Tuning a nanobody against a Malvoideae kinase domain

The starting design was a nanobody of 119 residues that sat against a mostly helical patch of its target, a protein kinase domain-containing protein from Malvoideae. All structures and binding outcomes described here were computed, not measured. Residues are numbered sequentially along each chain, rather than by an antibody scheme.

Target sequence: MGSKLSTNGDVYSYGIILLEMLTRKRPMNERFKEGLSLRNFVKTAFPDRVVEIIDPILLQESVRRGSAADIHLQCLNSIFEIGLICSTERPSERMNMSNVITKLCSIRDKLLRPTRLRRGI

Starting nanobody sequence: QVKLQESGGGLVQPGESLTLSCAVSVRISSVYVIGWYRQAPGKQREMVASITRGGITDYLDSVKGRFTVSRDNTKNTVKLQMNSLKPEDTAIYYCNALLRYRGRVRVYWGQGTQVTVSS

In CDR1, the binder's Tyr32 lay against the target's Val51 and Glu52, and its Val33 against Leu59 and Val63. In CDR2, Ser50 hydrogen-bonded to the target's Gln60, Thr52 and Ile56 covered Pro56, and Asp58 formed a salt bridge with Arg64. Framework residues Tyr37 and Met47 also met Arg64. From CDR3, Leu98, Val105 and Val107 covered the target's nonpolar Val51, Leu59 and Val63, while Arg100 bonded to the backbone of Asp48 and Arg106 paired with Asp70.

Each trial made one or two replacements in the template, meaning the best design up to that point, and was judged against it.

The first trial, I34M/R53K, outperformed the starting design in silico. Position 34 in CDR1 had no steady target contact as either isoleucine or methionine. In CDR2, Arg53 had only grazed the target's Glu52, and lysine kept the positive charge without holding any contact. Elsewhere, the binder's Val33 gained packing against the target's Gln60. Any benefit was probably indirect and could not be assigned to either replacement. Both entered the template.

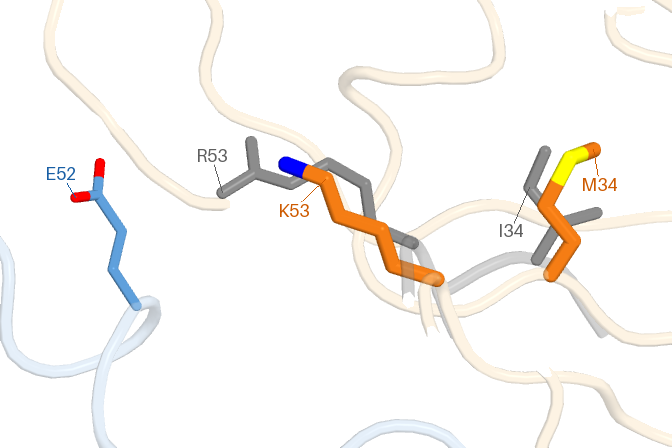
R53K and I34M with the target's Glu52; in the close-ups, old side chains are gray, new ones orange and target residues blue. These views use one predicted model apiece and draw its polar contacts as dashes; the text goes by what most predictions agree on, which may be fewer bonds.

With I28V/D58E, predicted affinity was higher. Position 28 in CDR1 stayed clear of the target. Glu58 preserved the salt bridge that aspartate had made with the target's Arg64 and also packed against that residue. Glutamate's extra methylene plausibly let it lie along the arginine while still pairing charges, though a contribution from Val28 could not be excluded. Both replacements were carried forward.

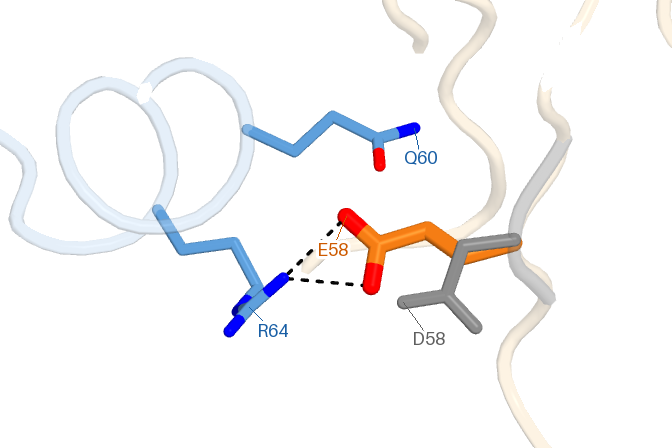
D58E with the target's Gln60 and Arg64.

S30D/R100P greatly reduced predicted binding. Ser30 in CDR1 had been at the fringe of the target's Glu52, and Arg100 had hydrogen-bonded to the backbone of Asp48. The variant could not be placed on the target with confidence, so its contacts were unknown. Proline cannot donate that bond and restricts a loop's backbone, while aspartate might have been repelled by Glu52. Either could have been responsible, and the pair was discarded.

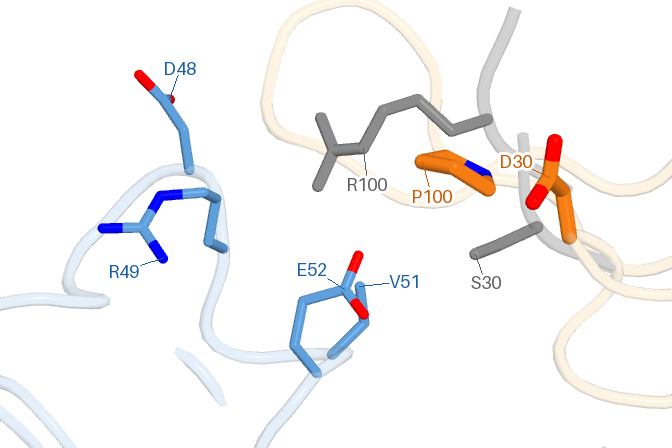
R100P and S30D laid onto the template's pose, with the target's Asp48, Arg49, Val51 and Glu52.

T52V underperformed the template in silico and was not kept. Valine has nearly the shape of threonine, and it packed against the same target residues, Pro56 and Gln60. However, Gln60 lost both its contact with the binder's Val33 and its hydrogen bond to the backbone of Ile56. The threonine hydroxyl may have helped to organize CDR2 around this polar side chain.

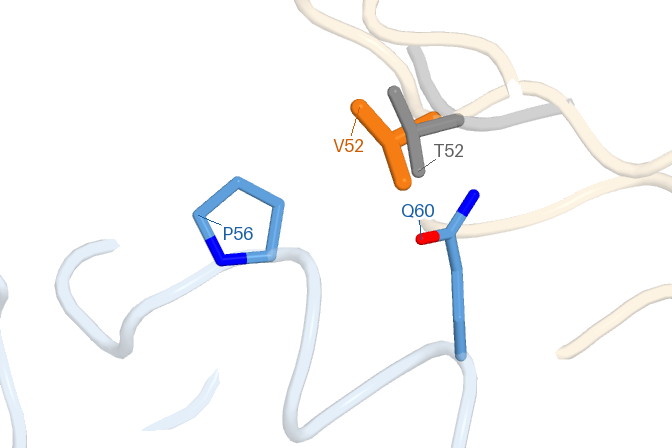
T52V with the target's Pro56 and Gln60.

Predicted affinity was much lower for V105F/R106H, in CDR3. Val105 had touched only the target's Val51, whereas phenylalanine also reached Leu73 and Asp70 and made a backbone hydrogen bond to the latter. Arg106 by then only brushed Asp70, and histidine held no contact. The binder shifted on the target: its Arg104 gained a salt bridge with Asp70 and its Leu98 reached Leu73, but Tyr32 lost its packing and hydrogen bond with Glu52, and Val33 left Gln60. The new CDR3 contacts seemed to come at the expense of CDR1, and the template was retained.

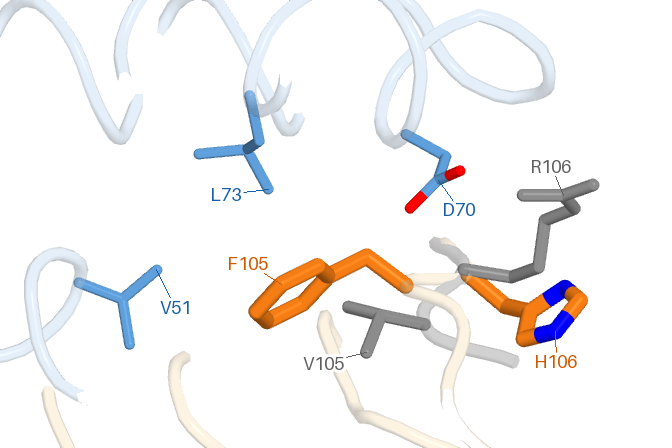
V105F and R106H, with the old binder laid onto the new pose, beside the target's Val51, Asp70 and Leu73.

V33I was far inferior by the score and was set aside. Like valine, isoleucine packed against the target's Leu59, Gln60 and Val63. The binder's Tyr37 gained contact with Arg64 and its Val107 with Ala69, but Thr52 came away from Pro56. One inference was that valine already filled this central space, so that an added carbon displaced its neighbors.

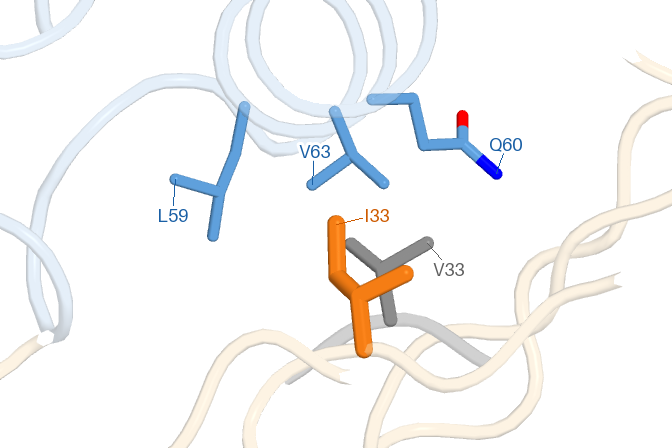
V33I with the target's Leu59, Gln60 and Val63.

The next trial, Y32E/L98N, was expected to reduce affinity sharply, and it yielded no reliable model of the complex. Tyr32 had covered the target's Val51 and Glu52 and hydrogen-bonded to Glu52, while Leu98 had rested on Leu59 and Val63. Glutamate would bring a negative charge near another, and asparagine would put a polar amide on a greasy surface. Both looked unsuitable, but their effects were not separated, and neither was adopted.

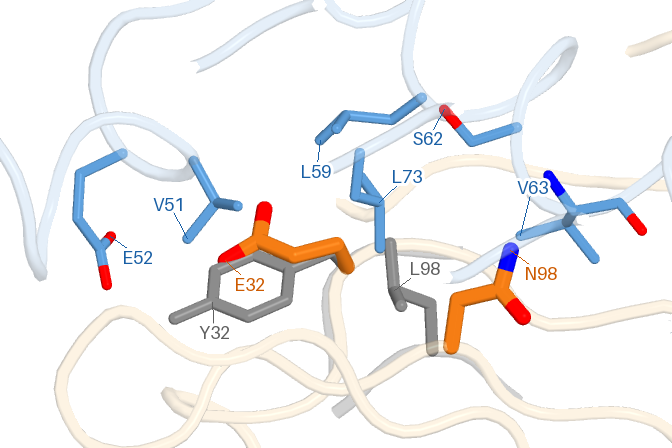
Y32E and L98N laid onto the template's pose, with target residues including Val51, Glu52, Leu59 and Val63.

T57Y/E58Q, in CDR2, underperformed by a wide margin in silico. Position 57 only skimmed the target's Gln60 as either threonine or tyrosine. Neutral Gln58 packed against Gln60, giving up both the salt bridge and the packing that glutamate had with Arg64. The lost charge pair was the likelier cause, although tyrosine was not tested alone. The template stayed as it was.

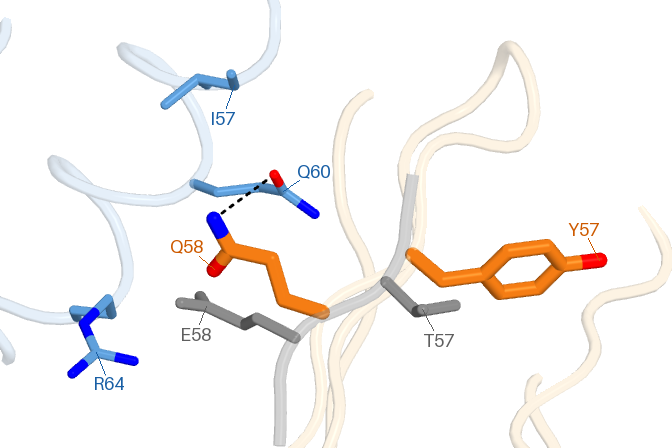
E58Q and T57Y with the target's Ile57, Gln60 and Arg64.

V105I left predicted binding much reduced and was dropped. Isoleucine sat on the target's Val51 just as valine had, and the binder's Val107 gained contact with Ala69. These contacts did not explain the loss. Still, both variants with a larger residue at position 105 had fared badly, which suggested limited room there.

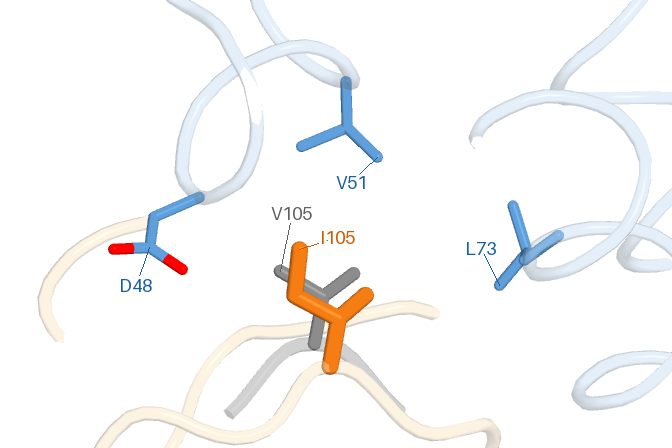
V105I with the target's Asp48, Val51 and Leu73.

For T52N, predicted affinity was far lower. Asparagine packed against the target's Gln60 and added a hydrogen bond to it, but left Pro56, as did the binder's Ile56. Gains elsewhere, with Tyr32 reaching the target's Leu59 and Tyr37 bonding to the backbone of Val63, did not compensate. Together with T52V, this suggested that the position needed both threonine's compact branched shape and its hydroxyl. Thr52 remained.

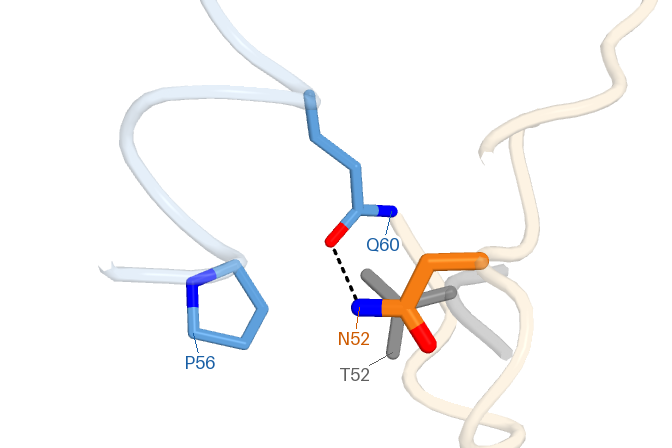
T52N with the target's Pro56 and Gln60.

S50N proved far inferior by the score. Asparagine kept serine's hydrogen bond to the target's Gln60 and added packing against it, while the binder's Val33 lost touch with the same glutamine. The larger side chain may have crowded Gln60 out of its preferred position, so the replacement was not carried forward.

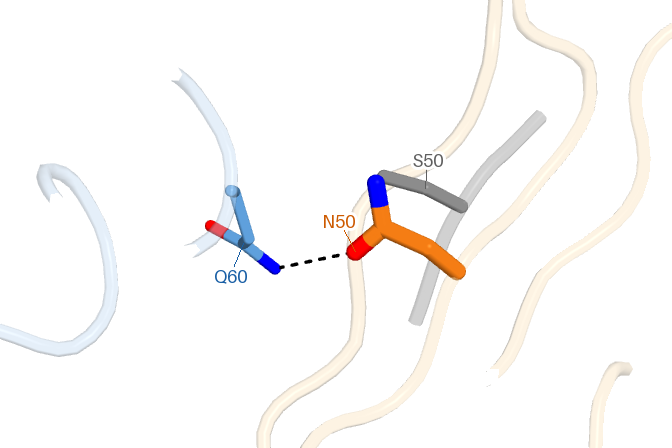
S50N with the target's Gln60.

I56R/E58D was expected to reduce affinity and was not retained. Ile56 had packed on the target's Pro56, with its backbone bonded to Gln60. Arginine hydrogen-bonded to Gln60 but lay against the target's Ile57 instead of the proline. Asp58 kept the salt bridge with Arg64 and lost the packing. Each replacement thus gave up a packing contact, and either might have accounted for the decline.

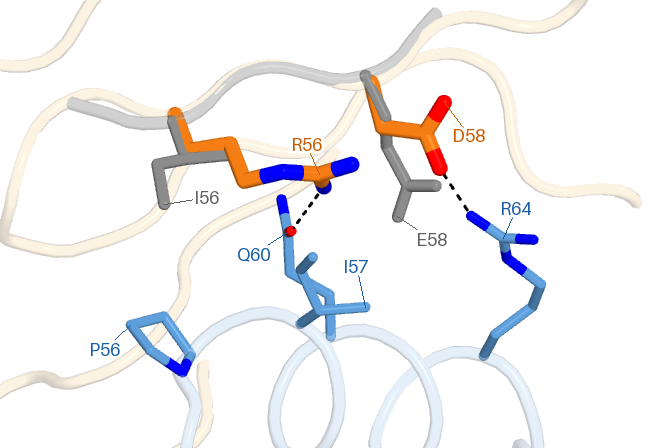
I56R and E58D with the target's Pro56, Ile57, Gln60 and Arg64.

Predicted binding was greatly reduced by S50T. Threonine still hydrogen-bonded to the target's Gln60, but the binder's Val33 again lost contact with that residue. Even one added methyl group seemed too much here, and the hydrogen bond alone was evidently not enough. The template kept serine.

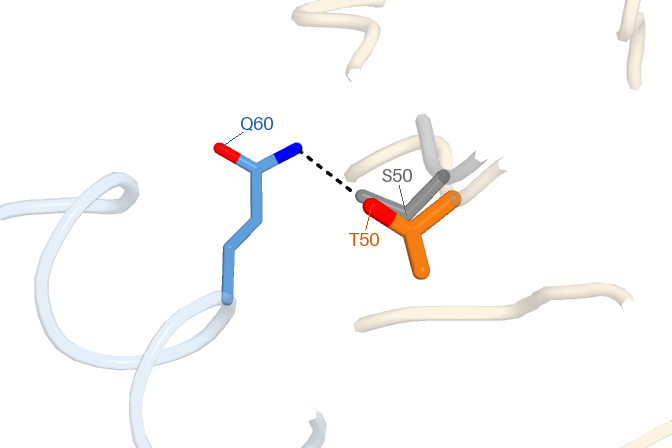
S50T with the target's Gln60.

With I56L, predicted binding was essentially unchanged. Leucine preserved the packing on the target's Pro56 and the backbone bond to Gln60, and it added packing against Ile57 and Gln60. The binder's Val33 lost its Gln60 contact here too, so that loss alone was unlikely to explain the earlier declines. Either aliphatic residue appeared to suit the position, and the template kept isoleucine.

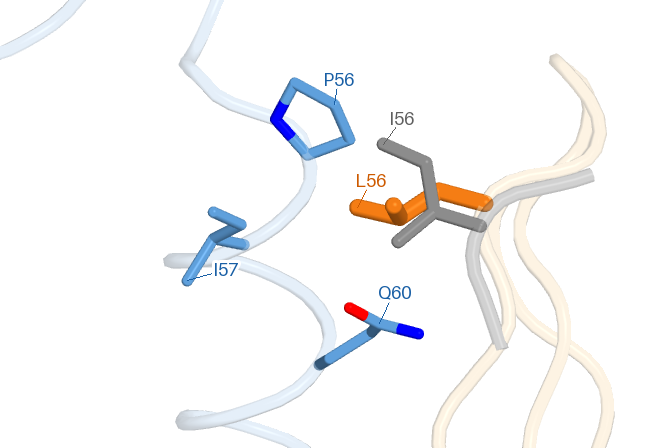
I56L with the target's Pro56, Ile57 and Gln60.

S50Y was far inferior by the score and was discarded. Where serine had bonded to the target's Gln60, tyrosine gave no dependable binding arrangement. An aromatic ring probably could not fit a site that had already tolerated threonine and asparagine poorly.

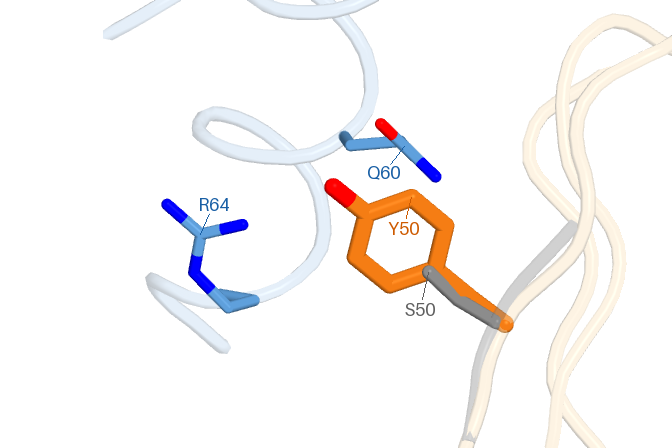
S50Y laid onto the template's pose, with the target's Gln60 and Arg64.

S30K/S50R gave much lower predicted affinity, and the binder's placement was again uncertain. Ser30 had made only marginal contact with the target's Glu52, whereas Ser50 had supplied the hydrogen bond to Gln60. Lysine's part was unknown, but the other results at position 50 pointed to arginine's bulk, perhaps made worse by its charge near the target's Arg64. Neither replacement was kept.

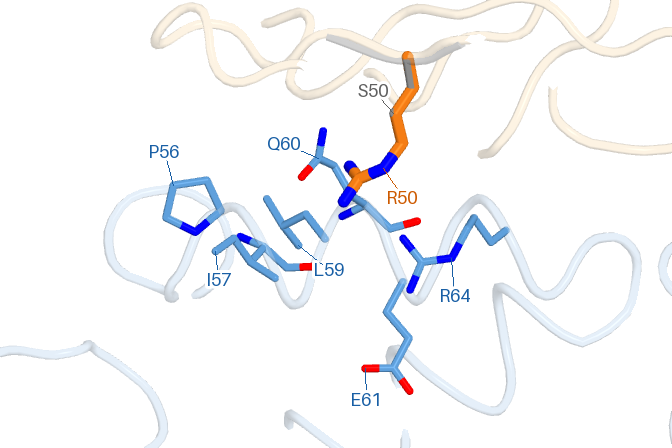
S50R laid onto the template's pose, with target residues including Pro56, Leu59, Gln60 and Arg64.

V107L, in CDR3, improved predicted binding. Valine had touched only the target's Val63, and leucine kept that contact while extending to Gly66 and Ala69. These small residues probably left room for a longer nonpolar side chain. The binder's Tyr32 also gained packing on Leu59, and its Tyr37 on Val63. Since Ala69 had also been reached in variants that fared poorly, the benefit may have come from extending the interface without disturbing the rest. Leu107 joined the template.

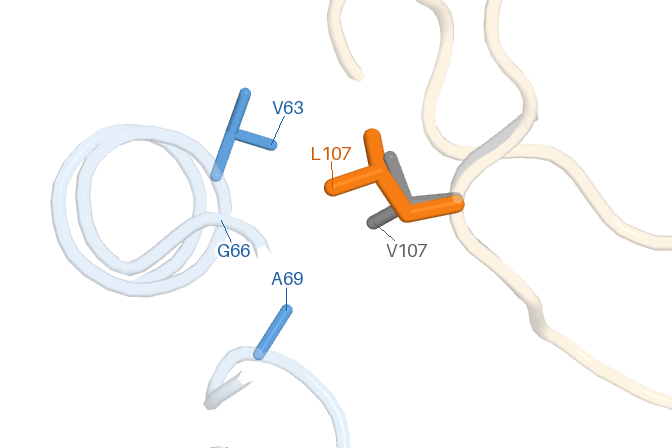
V107L with the target's Val63, Gly66 and Ala69.

V33I, tried on this new template, underperformed in silico and was not adopted. Isoleucine again matched valine's contacts with the target's Leu59, Gln60 and Val63. However, three recent gains disappeared: the binder's Tyr32 left Leu59, Tyr37 left Val63 and Leu107 left Ala69. In both backgrounds, the extra carbon seemed to loosen the surrounding interface.

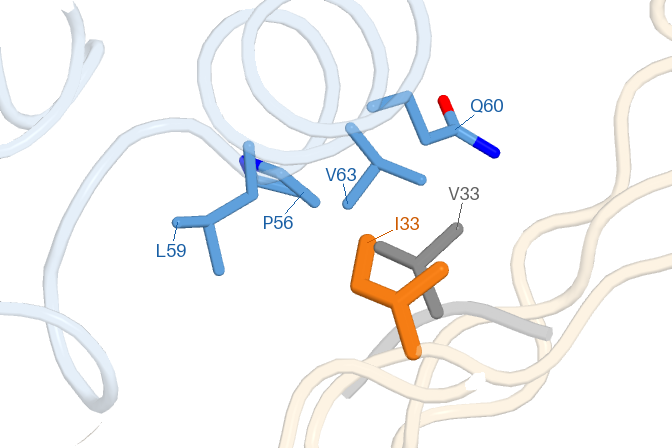
V33I with the target's Pro56, Leu59, Gln60 and Val63.

The best design overall therefore carried I28V/I34M/R53K/D58E/V107L. Its interface was modelled with confidence, and its predicted affinity was far higher than that of the starting design.

Final nanobody sequence: QVKLQESGGGLVQPGESLTLSCAVSVRVSSVYVMGWYRQAPGKQREMVASITKGGITEYLDSVKGRFTVSRDNTKNTVKLQMNSLKPEDTAIYYCNALLRYRGRVRLYWGQGTQVTVSS

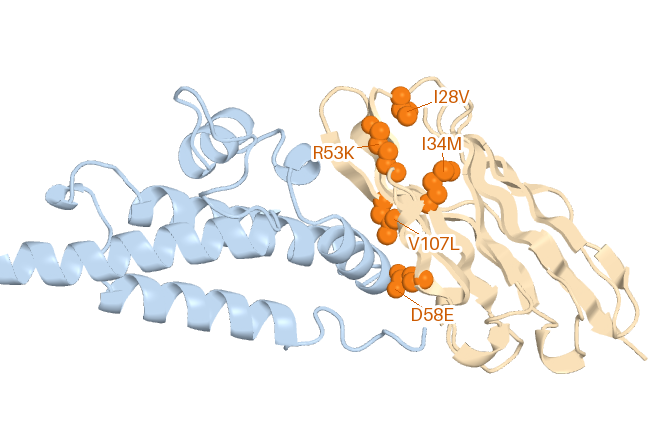
The whole final complex, with the target in pale blue, the binder in pale orange and side chains that differ from the start as orange spheres.

The predictions favored a binder that covered the target's Leu59 and Val63 with closely fitted nonpolar side chains: valine at position 33, leucine at 98 and a leucine at 107 long enough to reach Gly66 and Ala69. Around the target's Gln60 and Pro56, they favored a small hydrogen-bonding serine at 50, threonine at 52 and isoleucine or leucine at 56. The target's Arg64 appeared best served by an acidic residue at 58, probably glutamate. At the other end of the site, the binder's Tyr32 and Val105 covered the target's Val51, with Tyr32 also bonding to Glu52 and Arg100 to the backbone of Asp48. The evidence for positions 32, 58, 98 and 100 came only from paired replacements and was less certain.

The predictions disfavored added bulk at binder positions 33, 50 and 105, replacing Thr52 with valine or asparagine, and variants that removed the charge facing Arg64 or put polar side chains on the nonpolar patch. New contacts tended to pay off only when the existing ones survived.